Recognition of a MEMO1 family protein by a helical minibinder

A site built mostly from loops poses a problem of both shape and chemistry. On the MEMO1 family protein AKJ51_02900, from candidate division MSBL1, aromatic rings lie among charged and small polar side chains. A binder must fit this uneven surface while compensating the polar groups from which it strips water.

The target sequence: MQGWRNPTVADRFYAGNESDLRSQIEKCFTHAHGPGRVPEVKEGPRELIGLVSPHAGYPYSGPVAAHGFSKLAEDGKPESVVLIGPNHSATGSDVALDSSDGWKTPLGRVPIDVDLRDEILANVEIADLDSSAHSREHSLEVQLPFAQYLFGDDFQIVPICMRRQDLTVCKALGKGIGETISRDVLIVASTDLTHYEPQKDAEEKDKEVIEKMEALDGEGLVNLVTERNFSVCGYGPVSSTIFAARSLVVERGELFKYATSGDIAGPSARGVVGYCSYGFFR

The starting binder, of 64 residues: MNFYERAVAVFEERGYSPNDSKGGAADALQYFMVELEGEDIDDPAFADRLNELVDEFIDFVSGV

Folding the sequences together gives this model.
């Protein structure tokens, strides 16, 4: 049955009821490592093409995610959001677009943009409809409450889950999206950065990753992660977004925030996870 | 072996690639952050519990 997708990580990654979740998001916005205040939503100019956003639990990555969503608020509401994230289940299609009616969260429900989804499917030969790849994947789900906090349910989504993140896939997906989308579409690439290394090592590796974003170097990003065995989980989503941005003649990128779990939650003998919010602008 | 390395090992034992095991281990630790809060990484009994939690997470995400 297709129907509406229920949340799978409510009360794990984020608060599971509406009022607590709204309060939690507001605390991410006002956090010392967040942007410092709840943003006002503006009507334009709609220059933000792509947003790289972390997907850890809100107490850890939420303040960093809030920077990106604050910039989105200032840029105005997209009509649709293409969400690209890694597949952690090792099952399902290599590039899986969701076939449900839409996704539910504690804040409401957001429909799938069927027309945009079908256009992307037509332009990306390696993509398939496969809702099973999304059924337990949190990386895209955790992005929705931030967008709903800003815009209510007044936008649509195209969730894309990548089991294959190699360069061939990233080029095909990114170019196919870039040739399809209009100014009213935002791409969100979901990824955390270095996982559980000492703070200094994480900072050095994550700086190299961010430099690939600044250079608009999707190929270099995939090669860096795979050849140096970095633990960046969503390098494919980011690379695909870079290829899409280049198809749209992106003029600039901007790092909105970098911080680690060590910065936000304090030092740990286990090491830190790196988080960034990064934007690509027309 | 620390928390993360133990979690990665459980994923690898279940047949995941090195990169997928790293990402999956991070997700598992986030999924169980409440259960893991305040736990002592050096406690041998906790190491066994961590392995069980990671196995449960893998079953959860794989639908088994």
């Amino acid at each position: 049955m297709q129907g509406w997708r229920n949340p799978t990580v409510a009360d794990r990654f984020y608060a599971g009821n509406e009022s607590d979740l709204r309060s939690q998001i507001e605390k991410c916005f006002t956090h010392a490592h967040g942007p410092g205040r709840v943003p006002e939503v503006k009507e334009g100019p709609r220059e933000l093409i792509g947003l790289v956003s972390p997907h850890a639990g809100y107490p850890y990555s939420g303040p960093v995610a809030a920077h990106g969503f604050s910039k989105l608020a200032e840029d105005g509401k997209p009509e649709s959001v293409v969400l690209i994230g890694p597949n952690h289940s090792a099952t399902g299609s290599d590039v899986a677009l969701d076939s449900s009616d839409g996704w539910k969260t504690p804040l409401g429900r957001v429909p799938i943009d069927v027309d945009l989804r079908d256009e992307i499917l037509a332009n990306v030969e390696i993509a398939d409809l496969d809702s099973s790849a999304h059924s337990r994947e949190h990386s895209l789900e955790v992005q929705l409450p931030f967008a709903q906090y800003l815009f209510g349910d007044d936008f649509q989504i195209v969730p894309i889950c990548m089991r294959r993140q190699d360069l061939t896939v990233c080029k095909a997906l990114g170019k196919g999206i870039g040739e399809t989308i209009s100014r009213d579409v935002l791409i969100v690439a979901s990824t955390d950065l270095t996982h559980y290394e000492p703070q200094k090592d994480a900072e050095e590796k994550d700086k190299e990753v961010i430099e690939k974003m600044e250079a608009l170097d999707g190929e270099g990003l995939v090669n860096l992660v795979t050849e140096r065995n970095f633990s960046v989980c969503g390098y494919g989503p980011v690379s695909s977004t870079i290829f899409a941005a280049r198809s749209l003649v992106v003029e600039r990128g901007e790092l909105f925030k970098y911080a680690t779990s060590g910065d936000i939650a304090g030092p740990s003998a286990r090491g830190v996870v790196g988080y960034c919010s990064y934007g690509f602008f027309r | 072996m620390n928390f993360y390395e133990r979690a990665v090992a459980v994923f690898e034992e279940r047949g995941y690639s090195p990169n997928d095991s790293k990402g999956g281990a991070a997700d598992a630790l986030q999924y169980f952050m409440v259960e893991l809060e305040g736990e002592d990484i050096d406690d041998p009994a906790f190491a066994d519990r961590l392995n069980e939690l990671v196995d449960e997470f893998i079953d959860f995400v794989s639908g088994v």

All structures and binding changes described here come from computational modelling, not from measurement. Each variant is made from, and compared with, the best design so far, called the reference. The first reference is the starting binder, which cannot be placed reliably on the target, so its contacts are unknown.

1. The first variant combines K22→E in binder helix 2 with F60→Y in helix 3, reversing a charge and adding a hydroxyl. The pair is likely a setback. The binder's placement remains uncertain, and the effects of the two edits cannot be separated.

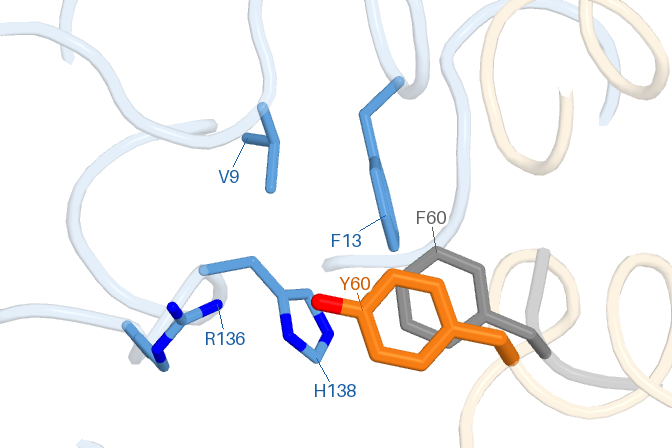
F60→Y near target V9, F13, R136 and H138, with the old binder overlaid on the new pose, the old side chain gray, the new one orange and target residues blue. These views use one predicted model apiece and draw its polar contacts as dashes; only those that persist from model to model count as bonds in the text.

2. M33→A trims a long, flexible side chain in helix 2 to a methyl group. The prediction is no real difference in affinity, so the reference stands. A33 makes no consistent contact with the target.

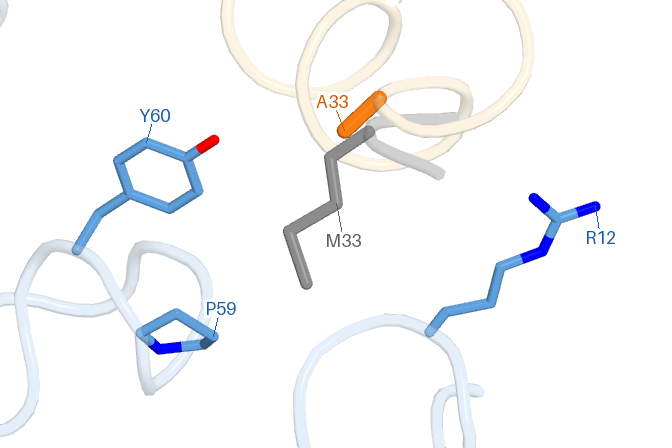
M33→A with target R12, P59 and Y60.

3. E39→R turns a negative charge positive in a binder loop. Against the target, this variant is predicted to perform worse than the reference. No dependable structure is available to explain why.

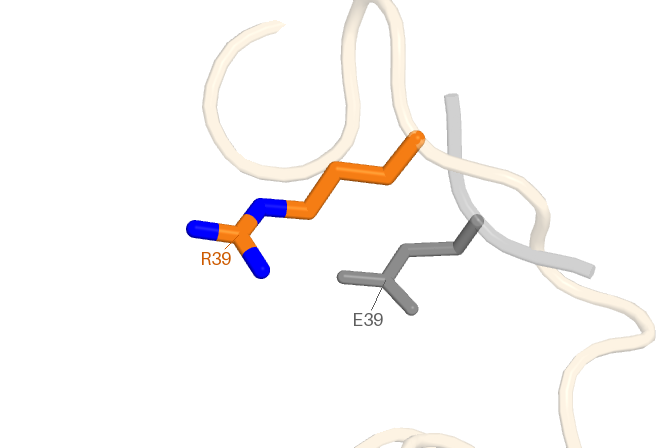
E39→R, with the old binder overlaid on the new pose and no target residue near enough to draw.

4. M33→P puts a proline into helix 2. In sum, the computed effect is a setback. The binding geometry is unresolved, but proline lacks the amide hydrogen used in helical hydrogen bonds and may disturb the fold.

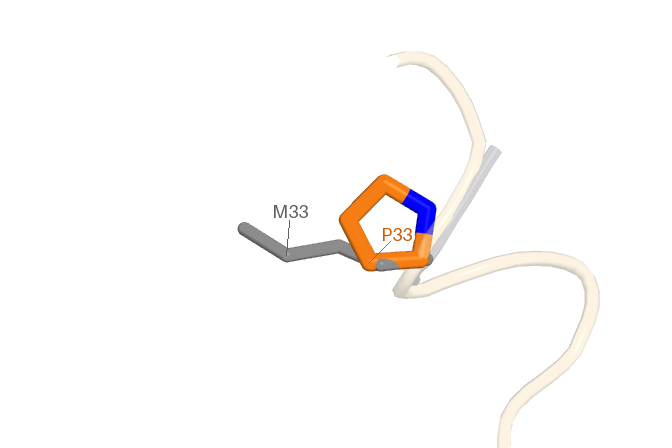
M33→P, with the old binder overlaid on the new pose and no target residue in range.

5. E39→D keeps the loop's negative charge and shortens the side chain by one methylene. Predicted binding moves downward. With the complex still ill defined, no contact accounts for the loss.

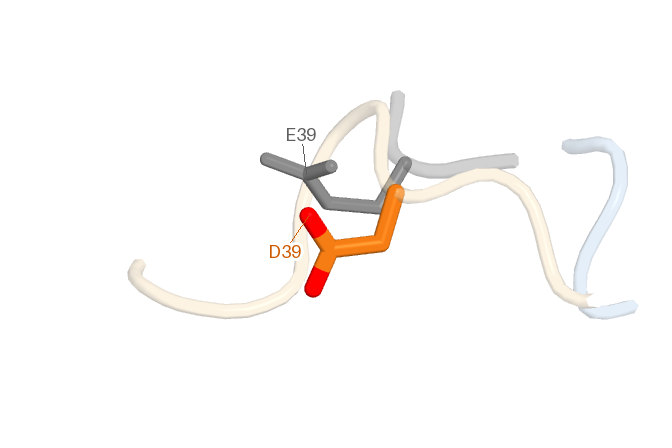
E39→D, with the old binder overlaid on the new pose and no target residue nearby.

6. L29→F exchanges a branched side chain in helix 2 for an aromatic ring. Carrying it, the binder is expected to attach less firmly. It again finds no settled position, leaving the cause open.

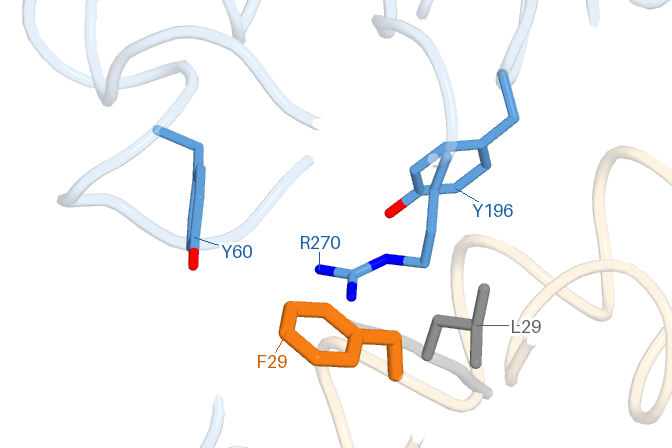
L29→F with target Y60, Y196 and R270.

7. Q30→W and E35→Q, both in helix 2, introduce a bulky indole and remove a negative charge. Together they are likely a step backward. Without a trustworthy pose or separate tests, neither can be singled out.

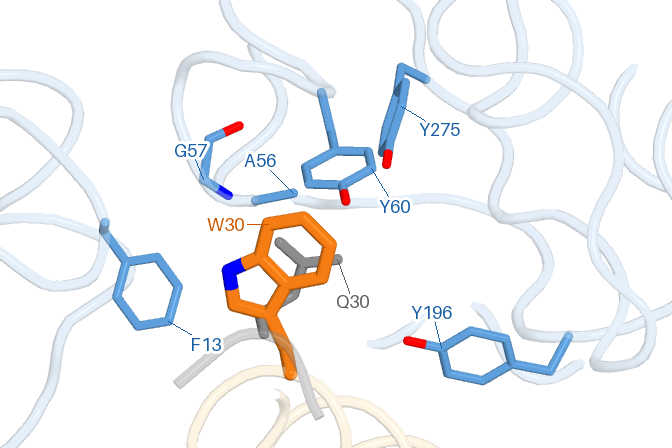
Q30→W with target F13, A56, G57, Y60, Y196 and Y275.

8. G24→L adds a hydrophobic side chain to helix 2, while F57→Y adds a hydroxyl in helix 3. The model indicates a large gain in affinity, and this variant becomes the reference. The binder now adopts a defined pose, in which L24 rests against target S89 and A90, and Y57 grazes target H88. Leucine plausibly supplies packing surface and steadies the helix better than glycine, although the credit belongs to the pair.

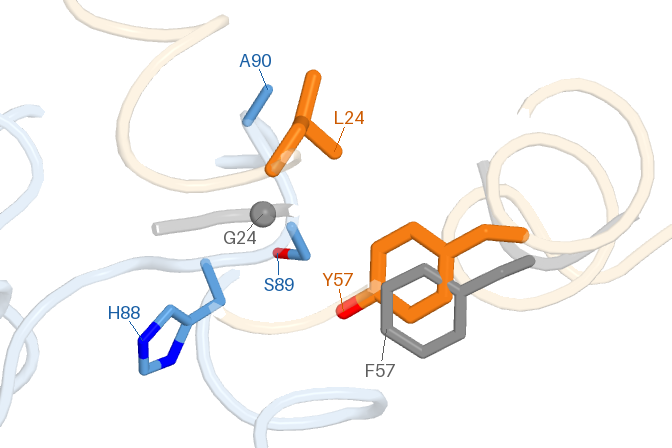
G24→L and F57→Y with target H88, S89 and A90.

9. M33→P is tried on the new reference, where the methionine lies against target Y60 and Y196. The variant fares worse in the prediction. P33 keeps only the contact with target Y60. Elsewhere, the backbone of binder L29 gains a hydrogen bond to target R270, but binder I41 leaves that arginine, and binder F60 loses its backbone hydrogen bond to target R136. Such scattered changes suggest that proline distorts the helix and shifts the binder.

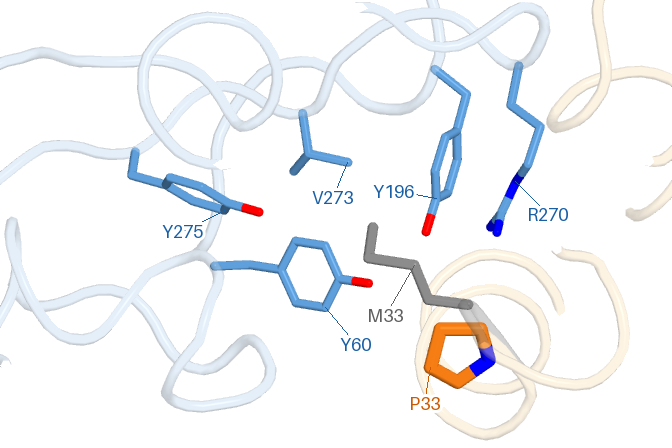
M33→P with target Y60, Y196, R270, V273 and Y275.

10. M33→A shortens the same methionine, with its contacts to target Y60 and Y196. The computed verdict is an improvement, and the edit is carried forward. Like proline, A33 packs only against target Y60, so that contact does not explain the gain. Alanine may relieve crowding while preserving the helix, a benefit that perhaps needs the defined pose missing in variant 2.

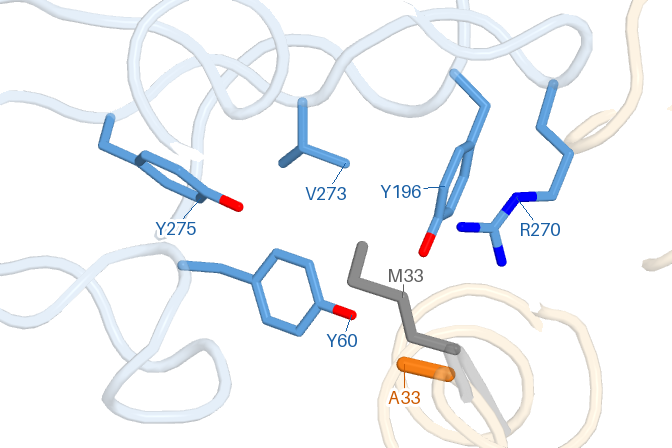
M33→A with target Y60, Y196, R270, V273 and Y275.

11. Y31→F removes the hydroxyl from a helix 2 residue that packs against target R12 and F13 and hydrogen-bonds to that arginine through its backbone. Predicted binding moves in neither direction, and the reference is unchanged. F31 retains all these contacts, which suggests that the hydroxyl contributes little.

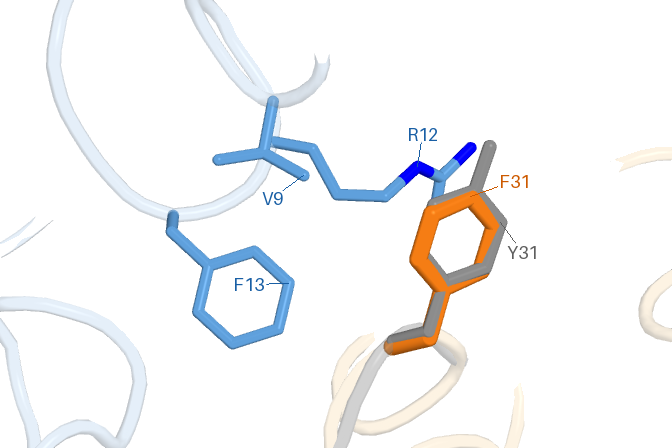
Y31→F with target V9, R12 and F13.

12. K22→I and F60→L replace, respectively, a lysine hydrogen-bonded to target N229 and a ring lying against target R136. With both edits, the binder is expected to hold far less firmly. It can no longer be placed with confidence. Isoleucine cannot supply the side-chain hydrogen bond, and leucine offers arginine no aromatic face, so either loss, or both, could be responsible.

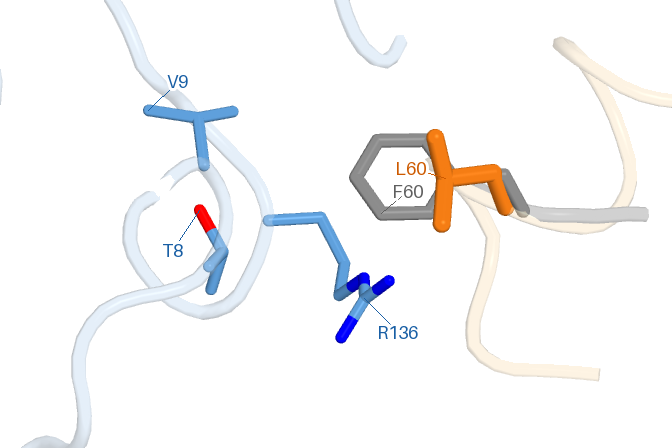
F60→L with target T8, V9 and R136.

13. N2→L alters a loop residue near the binder's amino terminus that only brushes target Y196 and E197. This edit is likely a setback. L2 packs against target E197 and binder I41 reaches target A269, but a hydrogen bond between the backbones of binder L24 and target H88 disappears. Hydrocarbon beside a carboxylate is probably poor compensation for that bond.

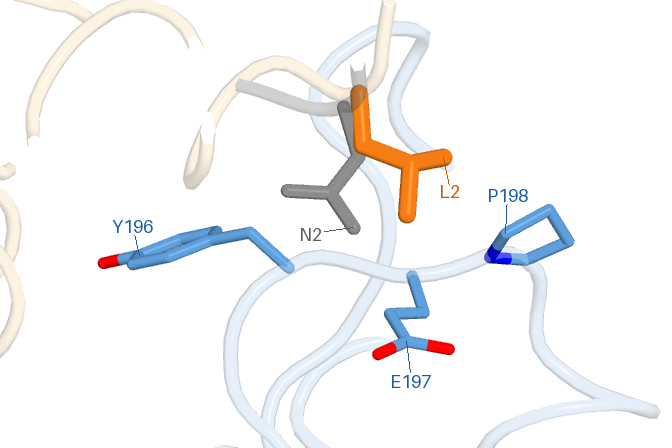
N2→L with target Y196, E197 and P198.

14. F3→W enlarges a helix 1 ring that rests on target Y196 and R270, and E37→L replaces a loop carboxylate hydrogen-bonded to target Y60. The modelled result is a loss in affinity. W3 keeps the same partners, but L37 forfeits the hydrogen bond and merely skims target R270, with which binder I41 loses contact. The missing polar bond is a plausible cause, though the larger ring may also contribute.

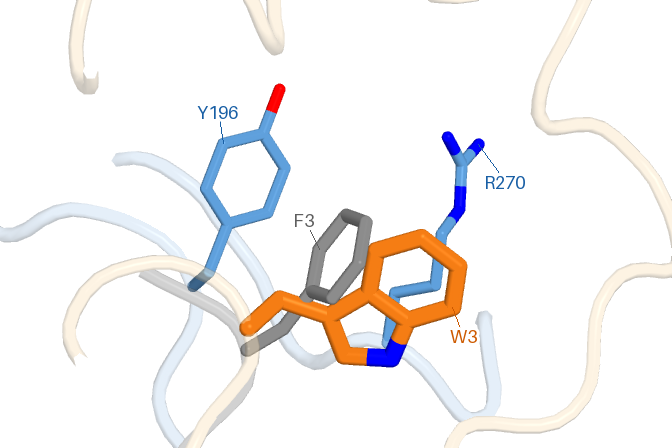
F3→W with target Y196 and R270.

15. D27→G removes a helix 2 side chain that packs against target H88 and H138 and hydrogen-bonds to the latter. Against the target, this variant is predicted to perform far better, and it becomes the reference. G27 scarcely meets either histidine. Binder Y57 now hydrogen-bonds to the backbone of target H88, while the backbone bond between binder L24 and that histidine is lost. The aspartate may have cost more in crowding or desolvation than its hydrogen bond repaid.

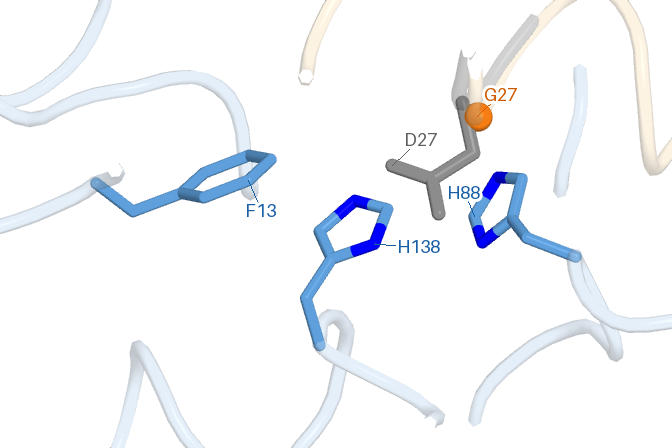
D27→G with target F13, H88 and H138.

16. L36→I moves the branch point of a helix 2 residue that lies against target R270 and bonds to it through the backbone. The computed change is neutral, and leucine stays. I36 touches both target Y196 and R270, but the backbone hydrogen bond goes, as does the contact of binder I41 with that arginine. Gains and losses appear to cancel.

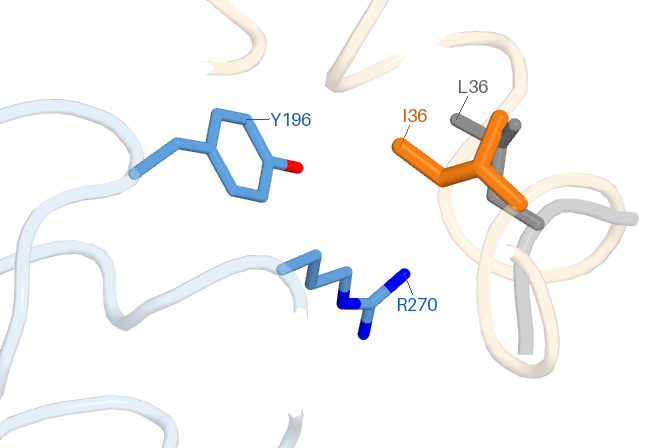
L36→I with target Y196 and R270.

17. E39→W places an indole at a loop position that has no persistent target contact. Predicted binding stays level, and the edit is not retained. W39 makes only glancing contact with target R270, while binder I41 loses its packing there, so the added bulk seems to bring no net benefit.

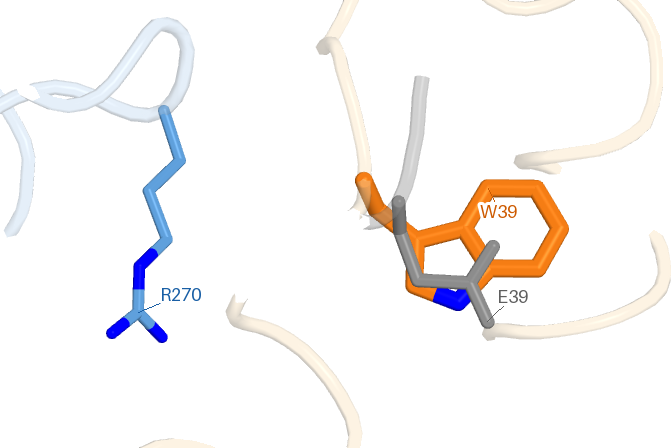
E39→W with target R270.

The best design overall is variant 15, which carries G24→L, D27→G, M33→A and F57→Y. It is predicted to bind far better than the starting binder, and its interface is modelled with confidence.

Its sequence: MNFYERAVAVFEERGYSPNDSKGLAAGALQYFAVELEGEDIDDPAFADRLNELVDEYIDFVSGV

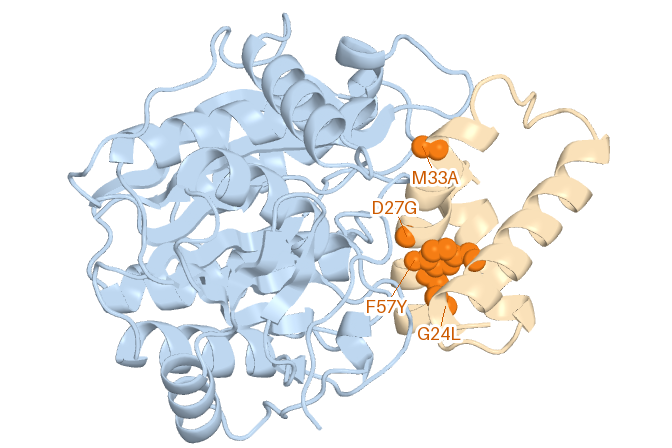
The whole final complex, with the target pale blue, the binder pale orange and the side chains that differ from the start as orange spheres.

The predictions favor an interface carried mainly by binder helix 2, with side-chain size matched to each position. Glycine is preferred to aspartate at 27, opposite target H88 and H138, and alanine to methionine at 33, against target Y60. Leucine at 24, over target S89 and A90, is favored together with tyrosine at 57, which bonds to the backbone of target H88. Either tyrosine or phenylalanine serves at 31, beside target R12 and F13.

Around this core, the models favor keeping the polar pairings of binder K22 with target N229, binder Q30 with target D192, binder E35 with target R12 and binder E37 with target Y60, along with the rings of binder F3 and F60 against target arginines. These positions were edited only in pairs, so their individual worth is inferred. The salt bridge from binder D20 to target R163 and the packing of binder Y4 on target H195 and Y196 are modelled but untested.

The predictions discourage proline at binder position 33 and leucine at position 2, and they give no reward for extra bulk at 39. In these models, a small side chain in the right place can serve better than a larger one that touches more of the target.